Editing a minibinder against an ABM domain-containing protein

The target is an ABM domain-containing protein from Methanobacteriaceae.

Target sequence: MIIVNATITAKPGKRDELISKSQDLIKATRLEPGCISYNLYASTEDEDALVMIEQWENKEVLDTHMQTEHFKAFGVAIGDILAEELGIDLYSAEKV

Starting binder: SRARRIRARERALAREFRRIMRPLRRALRRVLARDRGRSPESKAEAENLRGQMAFQTKIGRILRALARS

Predicted complex (target, then binder):
């Protein structure tokens, strides 16, 4: 299983726009073969900080996910509202 | 071999990255040439194009890391 922590920092005042523009991505991603979970969370302490917490069956389905049209469309939609580069951390993990 | 498959995947990723980036770089050059990026509209469009390029660059790095893992 692959766990992804994708840290997303919105520009000041752009958090709600980022959340709105993520909805099509989230809906389509949950339908992908091998997507175990895909959830967006907002920080309670930093209004501009969000994280996508994802679980994938293997690295091959995660690779496929990043080639999808809905993933590319997300990149186009948010290109001007990020304060910094995405923080993407990948972990190979097994549930205990 | 695993090494051969990784190299082939990396080459394919490099080709795809160039294919994605070429129109973005061309569009950015066009926006900046038109009025030297001075209008608010030109500044916003350039900012969006640079953001798209940064996004694709980060994703490309992740895909290469996956190929090697």
């Amino acid at each position: 299983m692959i766990i992804v922590n994708a840290t997303i920092t919105a520009k000041p005042g752009k958090r709600d726009e980022l959340i709105s523009k993520s909805q099509d991505l989230i809906k389509a991603t949950r339908l992908e073969p091998g997507c175990i979970s895909y959830n967006l969370y907002a920080s309670t302490e930093d209004e501009d900080a969000l994280v996508m917490i994802e679980q994938w069956e293997n690295k091959e389905v995660l690779d496929t996910h990043m080639q999808t049209e809905h993933f590319k469309a997300f990149g186009v939609a948010i290109g001007d509202i990020l304060a910094e580069e995405l923080g993407i951390d990948l972990y190979s993990a097994e549930k205990v | 071999s695993r090494a051969r498959r990784i190299r082939a995947r990396e080459r394919a990723l490099a080709r795809e990255f160039r294919r994605i980036m070429r129109p973005l770089r061309r569009a950015l050059r066009r926006v900046l040439a038109r009025d030297r990026g001075r209008s608010p509209e030109s500044k916003a469009e350039a900012e969006n194009l640079r953001g798209q390029m940064a996004f694709q660059t980060k994703i490309g790095r992740i895909l290469r890391a996956l190929a090697r893992s």

All structures and changes in binding here are predictions, not measurements.

Problem: In the first round, does I62V make the binder hold the target more tightly or more loosely?

Solution: Neither; predicted binding is about the same. Position 62, on the binder's second helix, rests against the target's M66 and I88 with either side chain. Valine is one carbon smaller but still branched and nonpolar, which appears sufficient. The starting design remains the current lead.

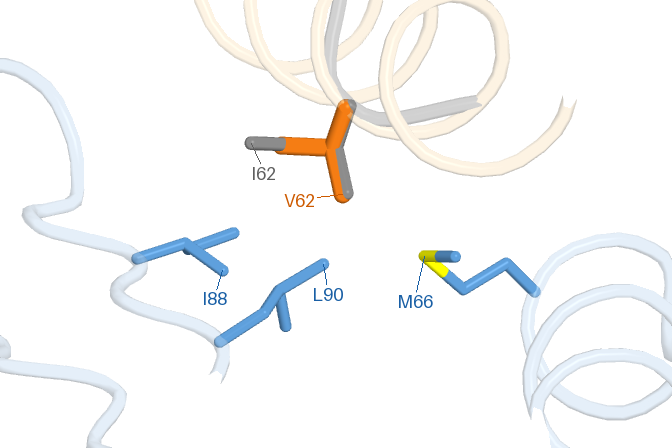
I62V beside target M66, I88 and L90, with the old side chain gray, the new one orange and target residues blue. In every panel, a dashed line is a polar contact in that particular model; the text counts only contacts that most of the models share.

Problem: Does L66V enhance binding to the target?

Solution: No, it reduces predicted binding. Near the end of the second helix, the binder's leucine nestles against target L62, D63 and L90. Valine trades these for target K59, probably because it is too short to reach the same patch. Leucine stays.

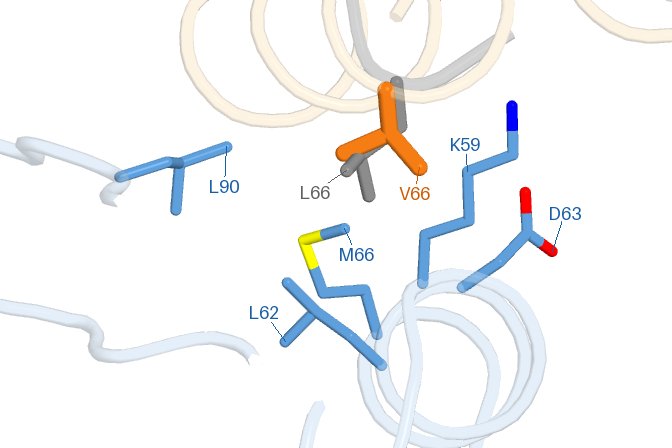
L66V with target K59, L62, D63, M66 and L90.

Problem: Can the A67E variant out-bind the current lead?

Solution: No, it is predicted to fall short. The binder's alanine, one step further along the helix, only grazes target K59. Glutamate puts a negative charge near the target's negative D63, and repulsion is a plausible reason for the loss. The edit is dropped.

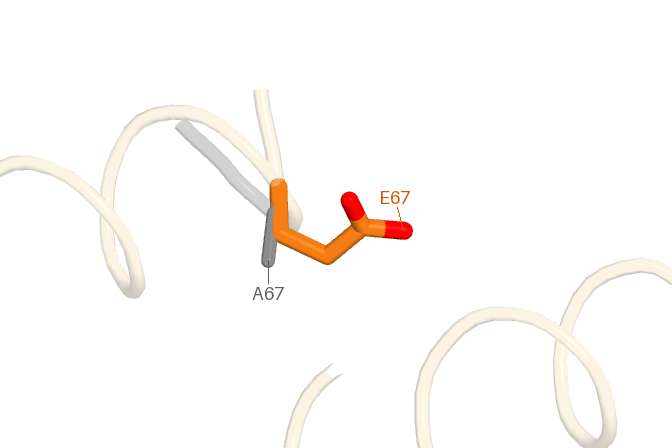
A67E, with no target residue close enough to be drawn.

Problem: Is the interaction likely to be reinforced by F55G?

Solution: No, it is predicted to be severely undermined. The binder's F55, midway along the second helix, sits against target F71, F74, G75 and L86. The glycine variant cannot be placed reliably on the target, so its contacts are unknown. Removing the ring presumably leaves this hydrophobic patch unfilled, and glycine may also loosen the helix. F55 stays.

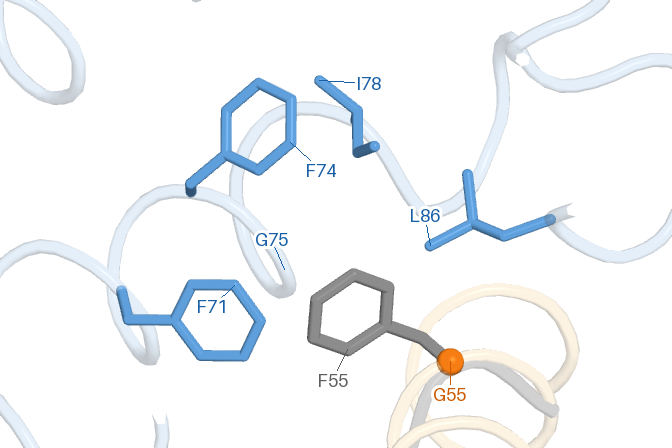
F55G laid onto the earlier design's pose, with target F71, F74, G75, I78 and L86.

Problem: Is it true that the Q52M variant binds more poorly than the current lead?

Solution: Yes, its predicted binding is much poorer. The binder's Q52, a turn before F55, leans on target V76, and methionine does the same. A nonpolar side chain might seem a natural partner for valine, and the contacts do not explain the drop. Glutamine is kept.

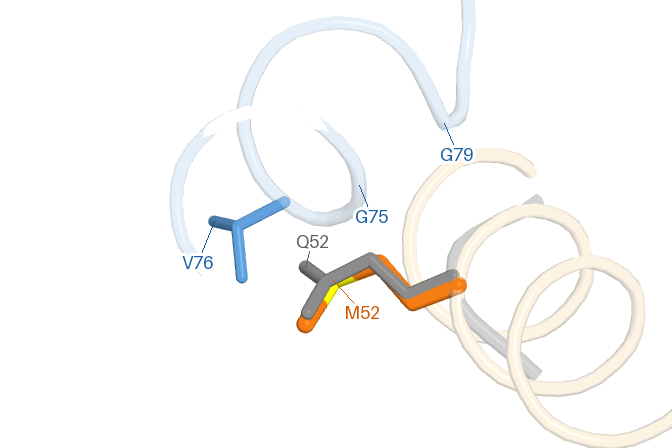
Q52M with target G75, V76 and G79.

Problem: Should the G51N variant bind worse than the current lead?

Solution: Yes, it is expected to bind worse. The binder's G51 just brushes G79 in a target loop. Asparagine presses against that residue and hydrogen-bonds to its backbone, while binder N48 also reaches G79 and binder I62 reaches target L90. However, binder F55 loses target F74, and binder R61 loses its salt bridge to target E85. The added bulk may nudge the helix out of position. Glycine stays.

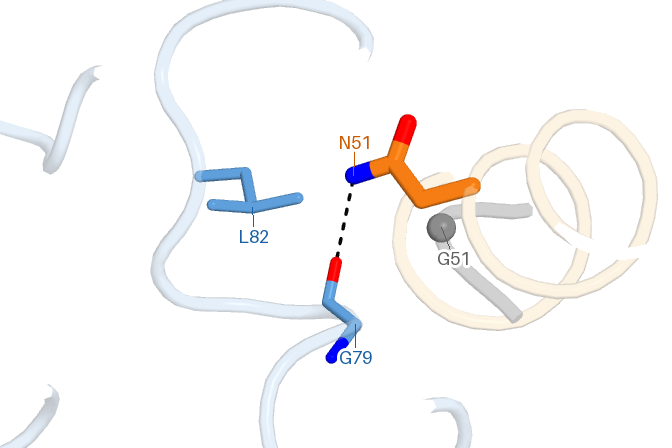
G51N with target G79 and L82.

Problem: Does the F55L variant bind more tightly or more loosely than the current lead?

Solution: Far more loosely, according to the prediction. Leucine keeps target L86 but loses F71, F74 and G75. Binder I62 gains target L90, while binder R61 and L66 let go of target E85 and D63, respectively. Being hydrophobic is apparently not enough at position 55, and the lead keeps its broad, flat ring.

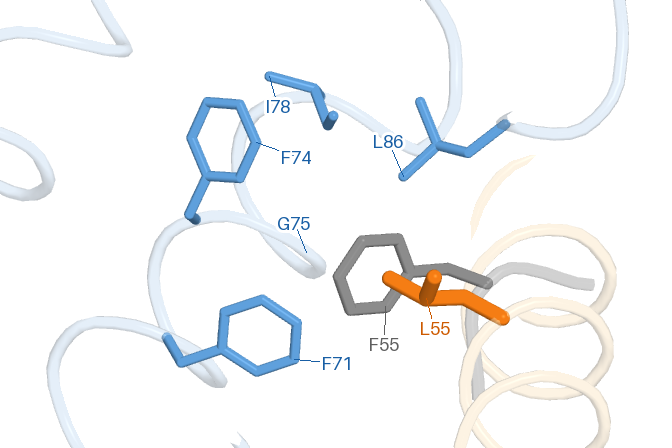
F55L with target F71, F74, G75, I78 and L86.

Problem: Does F55H enhance binding?

Solution: No, it sharply reduces predicted binding. Histidine only skims target F71, G75 and L86, where phenylalanine sits snugly. Binder I62 again gains target L90, but binder K58 stops packing against target E85 and I88, and binder R61 loses its salt bridge. A smaller, more polar ring seems a poor match for this greasy surface, so the lead is unchanged.

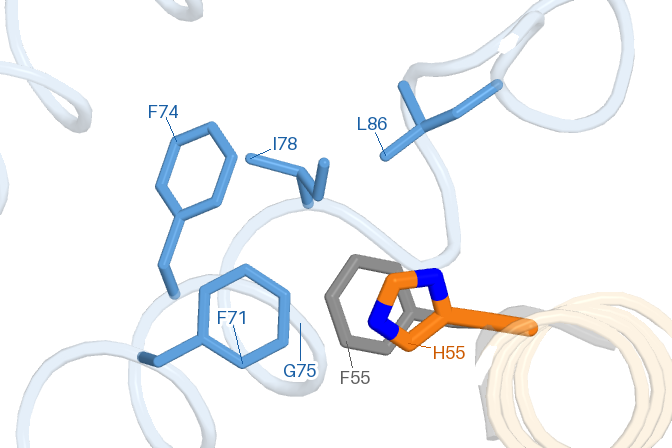
F55H with target F71, F74, G75, I78 and L86.

Problem: Can the L63R variant out-bind the current lead?

Solution: Yes, it is predicted to. The binder's L63, on the second helix, lies against D63 and M66 of a target helix. Arginine keeps M66, adds target Q67 and forms a salt bridge with target D63. Pairing that charge while still offering a long stem for packing probably outweighs the loss of a salt bridge between binder E16 and target K72. L63R is carried forward into the new lead.

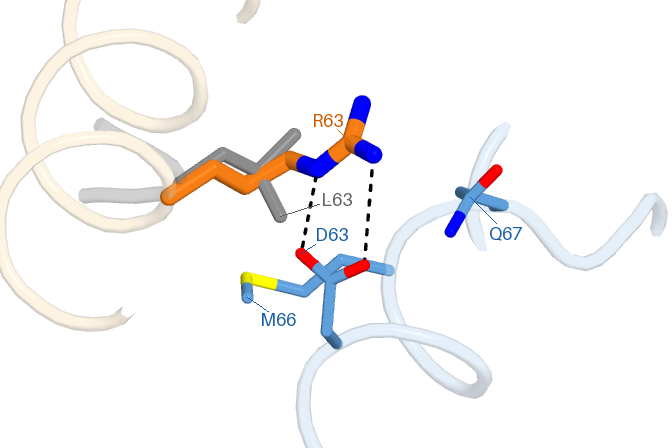
L63R with target D63, M66 and Q67.

Problem: Is the interaction likely to be reinforced by F55T?

Solution: No, it is likely undermined in the prediction. In the current lead, binder F55 covers target F71, F74, G75, I78 and L86, whereas threonine merely grazes L86. Binder N48 gains contact with target G79 and a hydrogen bond to D80, but binder K58 no longer packs against target E85 or L86. Threonine looks too small and polar for the patch, and F55 stays.

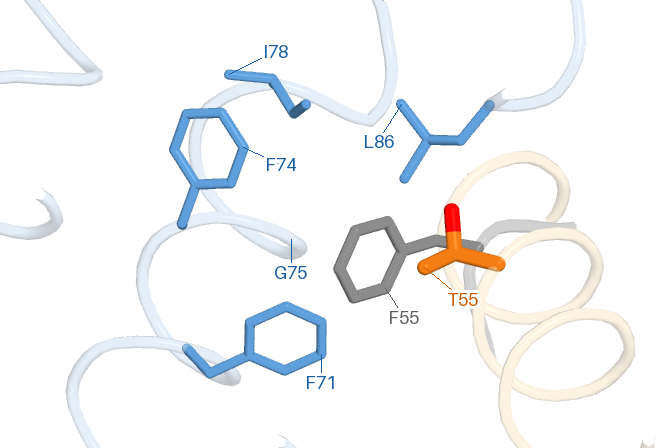
F55T with target F71, F74, G75, I78 and L86.

Problem: Is it true that the R61A variant binds more poorly than the current lead?

Solution: No, predicted binding is comparable. The binder's R61, on the second helix, forms a salt bridge with E85 in a target loop, while alanine makes no lasting contact. The bridge may be dispensable because binder K58 also pairs with E85. With no gain, the lead retains arginine.

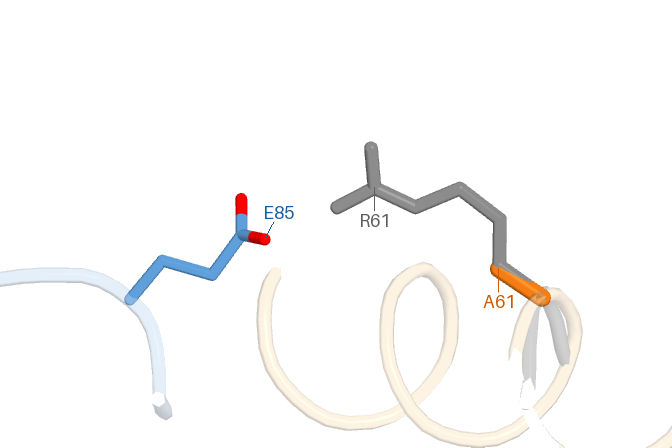
R61A with target E85.

Problem: Should the Q52W variant bind worse than the current lead?

Solution: Yes, it is predicted to be worse. Tryptophan extends glutamine's contact with target V76 to K72 and G75, but binder F55 loses target F74 and I78. Disturbing F55 could contribute, although methionine fared badly here without such a change. The position may simply prefer a polar side chain, and Q52 remains.

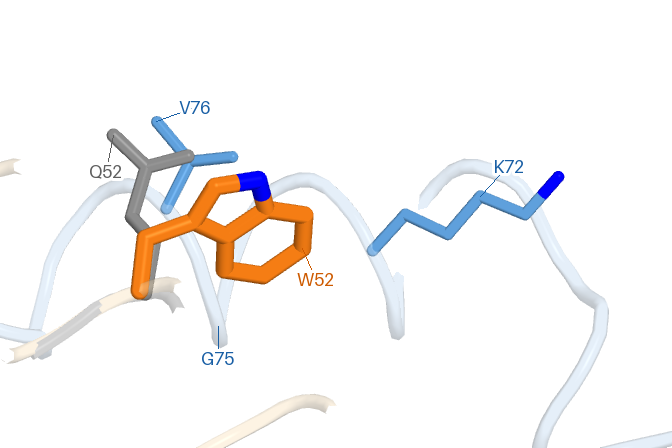
Q52W with target K72, G75 and V76.

Problem: Does the Q56F variant bind more tightly or more loosely than the current lead?

Solution: More tightly, by prediction. The binder's Q56, next to F55, has no consistent partner on the target. Phenylalanine settles against K72, G75 and V76 on a target helix, where glycine's lack of a side chain likely leaves room for a ring. Tryptophan at binder position 52 reaches the same residues, but from position 56 they are covered without costing F55 any contacts. Q56F joins L63R in the current lead.

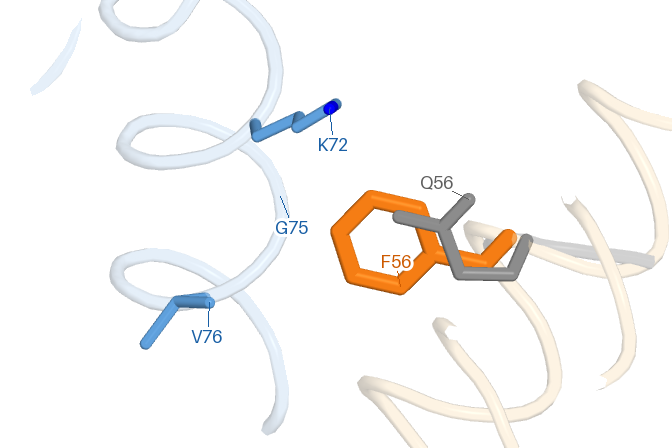
Q56F with target K72, G75 and V76.

Problem: Does R63Y enhance binding?

Solution: No, it greatly reduces predicted binding. Like the binder's arginine, tyrosine lies against target M66 and Q67, and it adds hydrogen bonds to their backbone. The salt bridge to target D63 is gone, however. Leucine also lacks that bridge and ranks below arginine, which suggests that the positive charge matters. R63 stays.

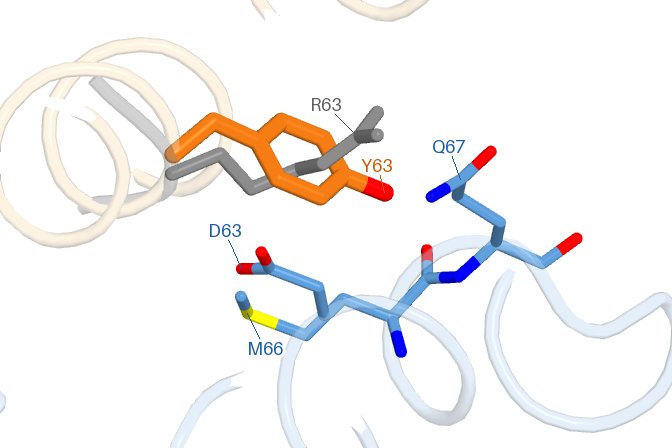
R63Y with target D63, M66 and Q67.

Problem: Can the N48D variant out-bind the current lead?

Solution: No, the prediction is roughly a tie. The binder's N48, early in the second helix, rests against D80 in a target loop. Aspartate keeps that contact and hydrogen-bonds to the D80 backbone, but also brings like charges together. The effects may cancel, and the lead keeps asparagine.

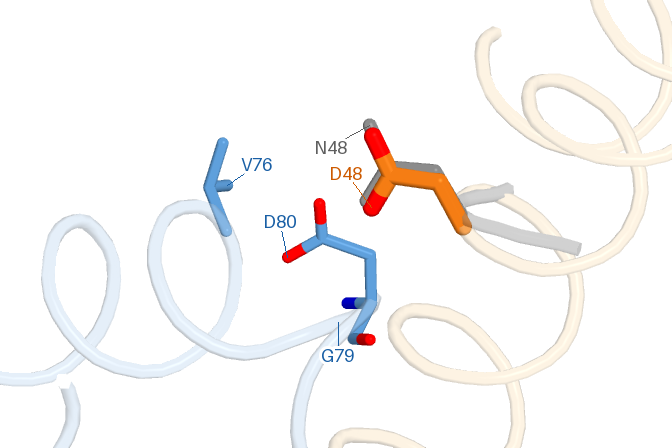
N48D with target V76, G79 and D80.

Problem: Is the interaction likely to be reinforced by I62T?

Solution: No, predicted binding is left about as it is. Threonine sits against target M66 and I88 just as the binder's isoleucine does. As with valine, a smaller branched side chain seems adequate, even with a hydroxyl group. Isoleucine is retained.

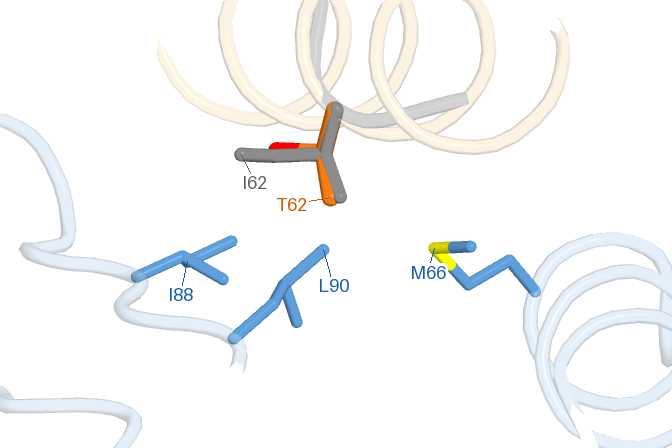
I62T with target M66, I88 and L90.

The best design overall carries L63R and Q56F. It has a confidently modelled interface and is predicted to bind better than the starting binder.

Final binder: SRARRIRARERALAREFRRIMRPLRRALRRVLARDRGRSPESKAEAENLRGQMAFFTKIGRIRRALARS

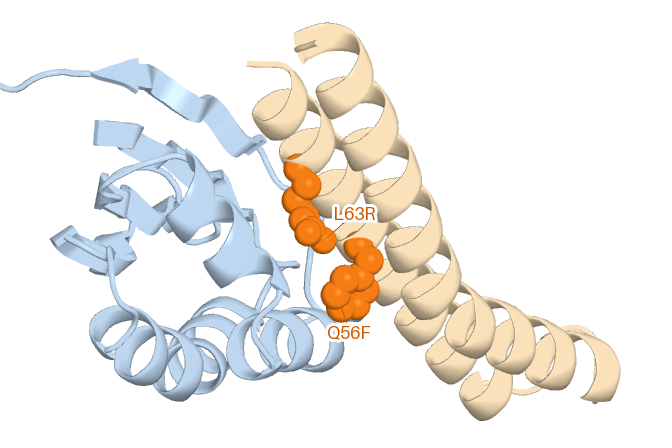
The final complex, with the target pale blue, the binder pale orange and the side chains that differ from the start as orange spheres.

For this target, the predictions favor a helix with a hydrophobic center and a well-placed positive charge. Binder position 55 wants phenylalanine against the target patch around F71, F74 and L86; every replacement tried does worse. Another phenylalanine at binder position 56 covers target K72, G75 and V76. Binder position 63 favors arginine to pair with target D63, and position 66 favors leucine over valine. The binder's K58 and I59 also line the interface, meeting target E85 and F71 respectively, but are untested.

There is more freedom elsewhere on the binder: position 62 tolerates valine or threonine, 61 alanine, and 48 aspartate. The predictions argue against asparagine in place of the binder's G51, methionine or tryptophan at 52, tyrosine at 63, and glutamate at 67, near the target's acidic D63. They favor added contacts that leave the binder's F55 fully seated.